# A nanobody against a DUF2750 domain-containing protein

Our target was a DUF2750 domain-containing protein: MKINIQEIENVSKLNPFDRYNYFIKKLADFEIFYTLKNENDNYVISELENHQLFPIWNFKEFAELCLIDEWKNYKITELSLDDFQDEIIDLISNENYLLNVFPVGLKTGFVVDLEEFIHDLKEELDKY

The starting nanobody, numbered sequentially along its chain: EVQLVESGGGLVQAGGSLRLSCVASGIDISNDALAWYRQPPGNERDWVATIHGSSTAYADSVKGRFTVSRDNAKNTLYLQMNSLEPEDTATYYCWDNKYDIWGQGTLVTVSS

The two are predicted to dock like this:
């Protein structure tokens, strides 16, 4: 799956909610997304104001922009919508994580709970 | 008829506070993504803040000073603006993502 440099620049400049909308549309269309794992093959979770955040991106190139400072050695991991349904929903639900959708560099993405994310994704999928 | 109406703008000294309101009529905004934008004099409209469900996001220039919230019972979106700076001078607009509609705007002027 390819994304050109112009699109990377344009999308990276969007506000967090517009990047969230872009993410939802691309996930519904391509049915794959990306997250991070550490050296021990565990999912990377960050913290913000007493919340634990699970980061996600729709293209590898966007996740690469965040591999700086503490995150520089993390591994970008591809997941499918089947992986989301079979594994990730339960992980997020059991641990009470929030989704950090489409962070860019050091900027936090749009932080959303699992229920709202699933609702927004289902609405997008129902358009087809 | 669907309508968004902003209020609460005015003239305030730097360091002061204002609370903006955006009242929706003709629609129920409870489940909509809502945002505040502002247009400084002679400039383009800039994003300020978004609320969707319990989630909020802010432009870097206003983080820590502005707070977006809503009261679903009153069908109203709010923007609490603290520690105002002259650079915050703008016409402030509310926006509903679902219907892609804008209010008419309320002018905020911050004097030094």

Plausible as they may sound, the structures and binding effects here are all predictions, never measurements.

## CDR2 and its neighbours

We began with T50K/H52Q, in the binder's CDR2. Both old residues rested on target F17, and H52 also touched the target's F110 and E116 and hydrogen-bonded to E116 and D120. The pair was a large predicted loss for binding, so the starting design remained our reference. No reliable pose emerged. Perhaps a charged lysine suited the phenylalanine poorly, or glutamine could not replace a ring.

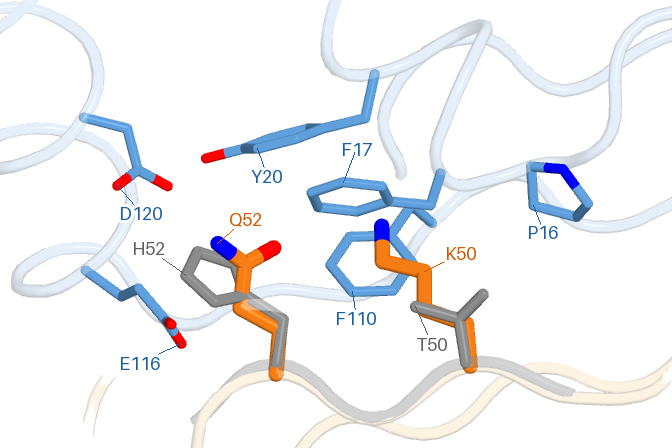
T50K/H52Q overlaid on the reference pose, with old side chains in gray, new ones in orange and target residues, including F17, F110, E116 and D120, in blue. Each close-up shows one of several predicted models, with close polar atoms joined by dashes; a bond that most other predictions lack is treated as absent in the text.

The next step, H52V/S55Y, changed that histidine along with binder S55, which lay against target F110 and hydrogen-bonded to the backbone of target V111. Honestly, this mutant looked like a big setback in the prediction. It had no dependable placement. Valine's side chain cannot hydrogen-bond, and tyrosine may have been too long to reach the backbone as serine had.

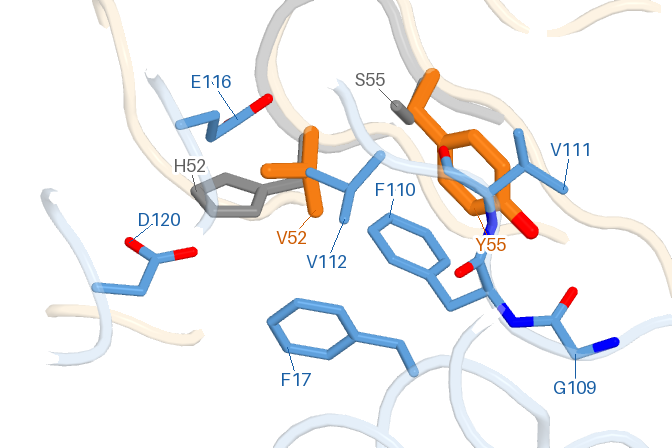
H52V/S55Y on the reference pose, near target F110, V111, E116 and D120.

S55R/N97L replaced the same serine and, over in CDR3, an asparagine that leaned on target F17. The sequence containing these edits was predicted to bind much more loosely. Without a trustworthy pose I can only guess: leucine is a reasonable partner for phenylalanine, but arginine may have crowded the serine's spot.

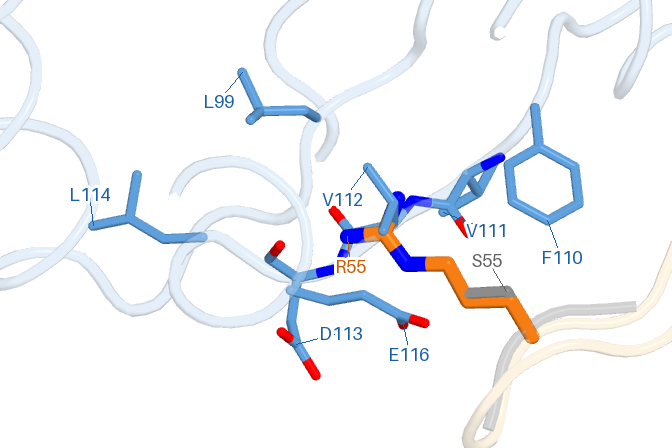
S55R on the reference pose, beside target F110, V111 and V112.

Then came S54T/S55L. Binder S54 only grazed the target's D113 and E116, while S55 held its bond to V111. This was a heavy computed loss, and the binding geometry became uncertain. Threonine keeps a hydroxyl and leucine has none, so I suspect position 55, although neither edit was tested alone.

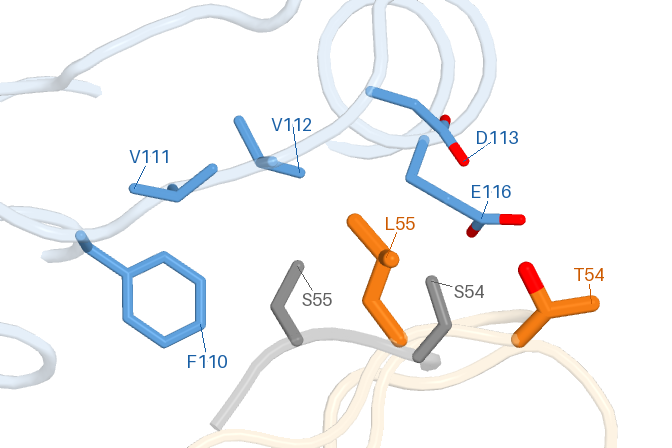
S54T/S55L with target F110, V111, D113 and E116.

A33Y/S55N paired another replacement of S55 with an edit in CDR1, where the binder's A33 sat against target F17. The modelled mutant looked far worse, with no convincing way to dock. A tyrosine may simply not have fitted where a methyl group already reached the target.

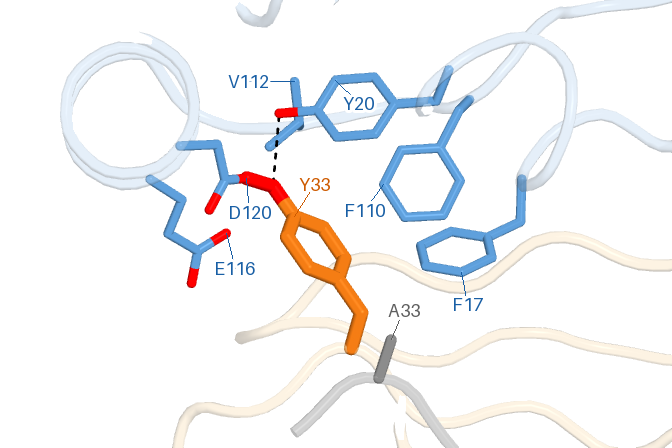
A33Y with target F17, Y20 and F110.

S55N/N97V kept the alanine, changing the binder's contacts with target F110 and V111 at one position and F17 at the other. This sequence was also expected to bind far more weakly, and its pose was unresolved. Notice that asparagine can hydrogen-bond. Polarity alone may not have been enough at 55, though the valine could equally have been responsible.

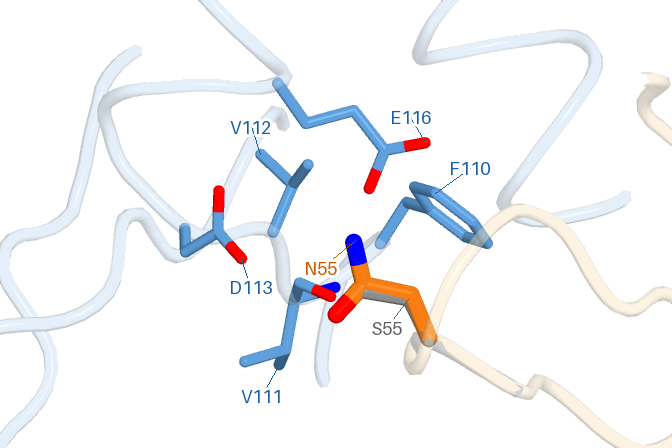
S55N on the reference pose, near target F110, V111 and E116.

In S54T/A57P, the lightly engaged S54 changed together with binder A57, which nestled against the target's P16 and F110. That was a major predicted loss. No credible complex formed. Proline lacks a backbone NH and restricts the chain, so it may have distorted this stretch of CDR2.

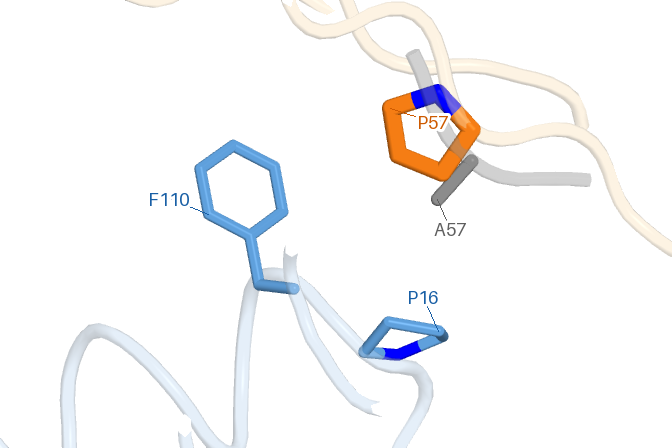
A57P beside target P16 and F110.

## Facing target F110 and the acidic helix

H52N/S55F returned to the two binder residues that shared target F110, one bonding to the helix at E116 and D120, the other to the strand at V111. Frankly, the prediction looked like a long slide backward. With no settled pose, my reading is tentative: we had removed a ring where one fitted and added a ring where there may have been little room.

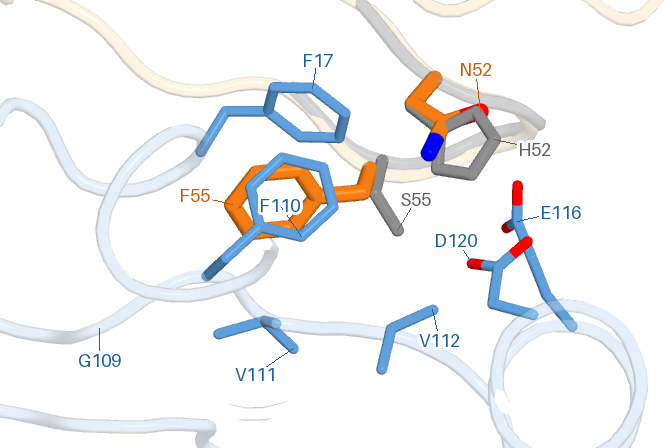
H52N/S55F on the reference pose, with target F17, F110, V111 and D120.

H52Y/S55R altered those same contacts with the target's F17, F110, V111 and acidic helix. The sequence was predicted to hold the target much more loosely, and it could not be placed reliably. Tyrosine preserves both a ring and a hydrogen-bond donor, which makes the loss of serine my first suspect.

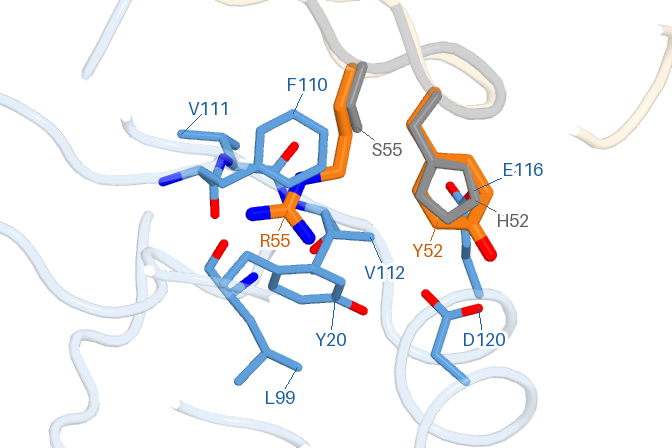
H52Y/S55R on the reference pose, near target F110, V111, E116 and D120.

The next step, H52Y/D100K, left S55 alone and combined the tyrosine with an edit to binder D100, a CDR3 residue with no lasting target contact. It was a steep computed loss, again without a believable pose. The contacts don't explain this one. Reversing a charge might have disturbed CDR3, or the tyrosine might have needed different surroundings.

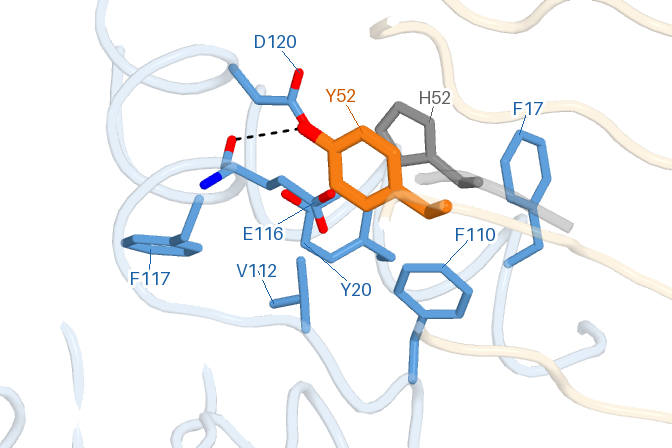
H52Y among target F17, F110, E116 and D120.

## The CDR2 turn and CDR1

G53I/A57L enlarged two small binder residues. G53 had hydrogen-bonded through its backbone to target E116, and A57 had touched target P16 and F110. This mutant looked far poorer in the model, which found no firm arrangement. A branched, greasy isoleucine may have suited a turn beside acidic residues badly, and leucine may have overfilled the alanine's space.

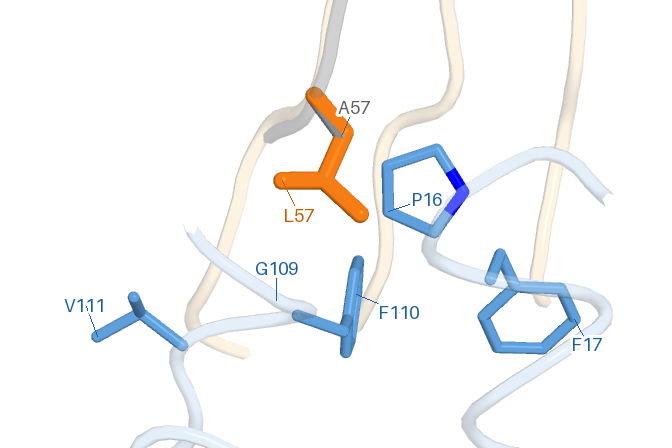
A57L on the reference pose, near target P16, F17 and F110.

A33E/S54R put charges in place of the alanine on target F17 and the serine skimming target D113 and E116. Its predicted binding was far looser, and its pose was undetermined. Arginine near acids sounds attractive, but pressing a glutamate against a phenylalanine could have cost more than it returned.

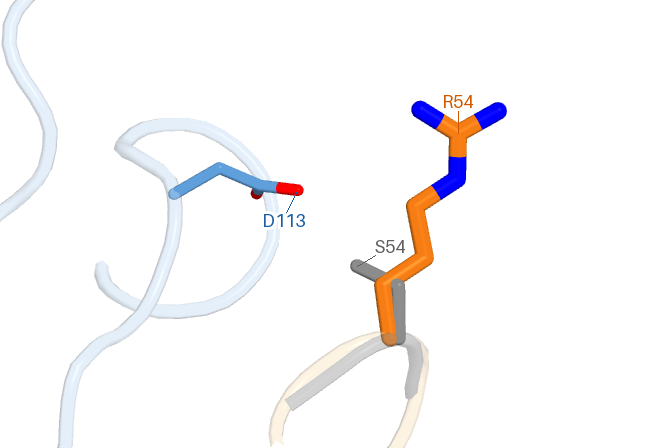
S54R on the reference pose, with target D113.

Next was A33G/G53R, changing the methyl group on target F17 and the glycine whose backbone bonded to target E116. This was a predicted gain for binding, and it became the reference. G33 now only brushed F17. R53 lay along the target's E116 and H119, hydrogen-bonded to H119 and formed a salt bridge with D120. Elsewhere, binder Y37 gained a hydrogen bond to target N15, and binder S54 bonded to E116 through both backbone and side chain. A long, positive residue plausibly suited this acidic helix, and the glycine may have let the binder settle differently. The two arrived together, so I can't divide the credit.

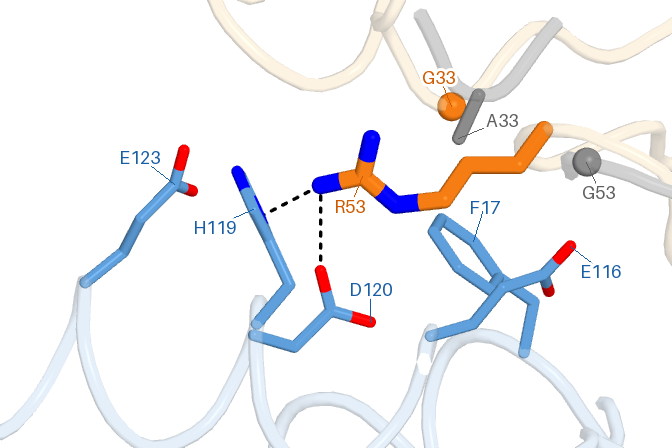
A33G/G53R with target F17, E116, H119 and D120.

## Along CDR2 and into CDR3

On that reference we tried S55F/T56F. Binder S55 now hydrogen-bonded to target E116 as well as V111 and still touched F110, which binder T56 only just reached. Honestly, the mutant looked like a severe computed setback. It had no reliable pose. Two rings beside F110 probably could not make up for the serine's bonds, and may have crowded the strand.

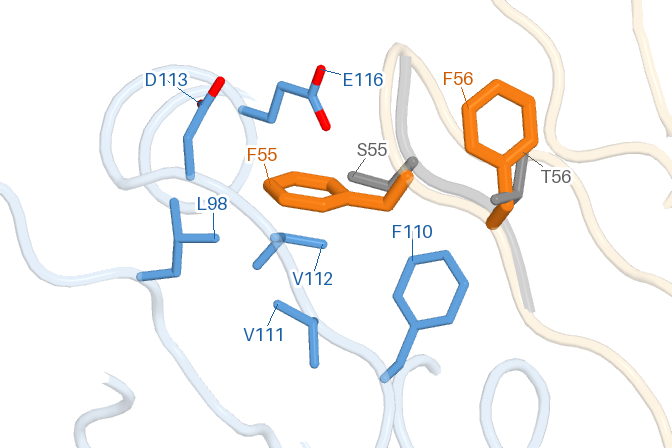
S55F/T56F on the reference pose, near target F110, V111 and E116.

S54V/W95F changed the serine newly bonded to target E116 and a CDR3 tryptophan in faint contact with target D18. This sequence was predicted to bind far less tightly, with no clear docking position. Valine gave up the hydroxyl that served E116, though the smaller ring at 95 might also have unsettled the nanobody itself.

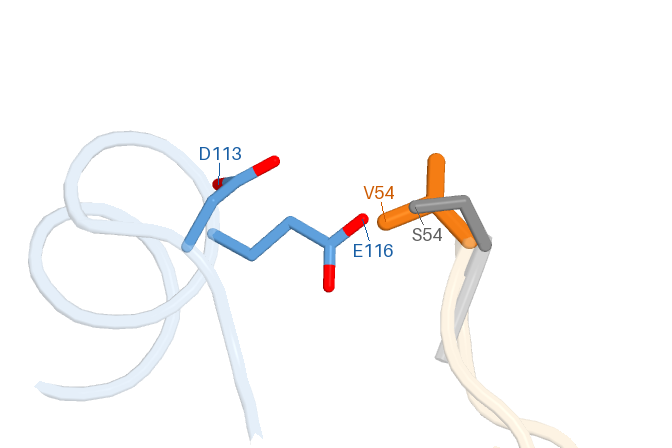
S54V on the reference pose, beside target D113 and E116.

S55I/A57S edited two binder residues resting on target F110, with the serine also bonding to V111 and E116. It was a large predicted loss, and the complex was poorly defined. We had put a hydrophobic group where hydrogen bonds had been and a hydroxyl on a hydrophobic contact, and either might have hurt.

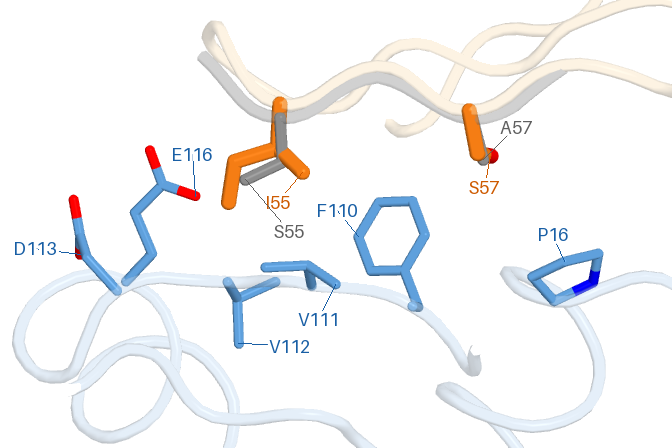
S55I/A57S on the reference pose, with target P16, F110, V111 and E116.

Then we took H52Y/D100E. In this reference, binder H52 touched the target's F17, F110 and D120 and hydrogen-bonded to D120, while D100 still had no persistent partner. In the prediction, this mutant looked like an improvement, and it became the reference. Y52 kept all those contacts, and E100 made no steady ones. Binder N97 gained a hydrogen bond to target D18. Meanwhile R53 stopped packing against H119, and the bonds to target E116 from S55 and from the backbone of S54 disappeared.

So the contacts don't readily explain the gain, although a larger ring may have filled the site better. Remember that H52Y had fared badly alongside S55R or D100K. Here S55 was intact, position 100 stayed acidic and A33G/G53R was present, and any of those could have mattered.

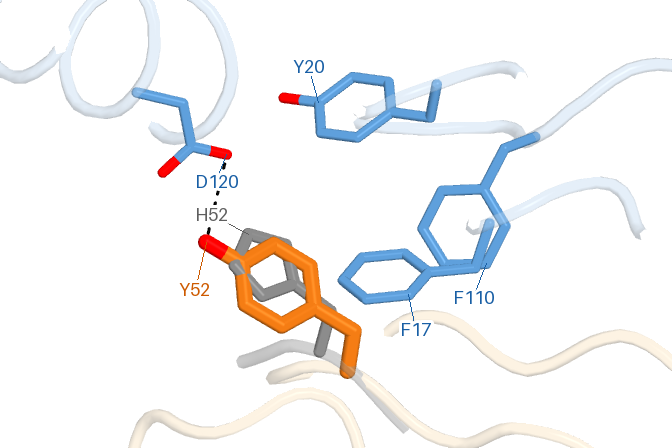
H52Y with target F17, Y20, F110 and D120.

## The whole interface

The best design carried A33G/H52Y/G53R/D100E: EVQLVESGGGLVQAGGSLRLSCVASGIDISNDGLAWYRQPPGNERDWVATIYRSSTAYADSVKGRFTVSRDNAKNTLYLQMNSLEPEDTATYYCWDNKYEIWGQGTLVTVSS

It was predicted to bind far better than the start, though its modelled interface was only moderately certain.

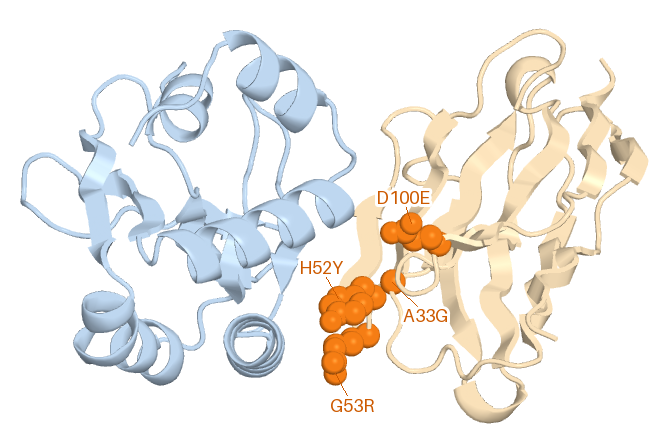
The final complex, with the target in pale blue, the binder in pale orange and side chains that differ from the start as orange spheres.

So what did this target want? The predictions favored covering its P16, F17 and F110 with the binder's W47, T50, A57 and N97, plus a ring at 52 that could also hydrogen-bond to target D120. At the acidic helix they favored arginine at 53, reaching target H119 and D120, and serine at 54, bonding to E116. They favored another serine at 55, bonding to the backbone of target V111. Around the edge, binder Y37 bonded to target N15, binder N97 bonded to target D18 and N21, and binder D60 formed a salt bridge with target K107.

As for what to avoid, every variant that replaced S55 or enlarged position 33 or 57 was predicted to bind far worse, as was the one with lysine at 100. All were double edits, so treat these as leanings. The predictions favored keeping 33, 55 and 57 small, keeping 100 acidic, and placing the long positive side chain at 53, where it could meet the target's acids.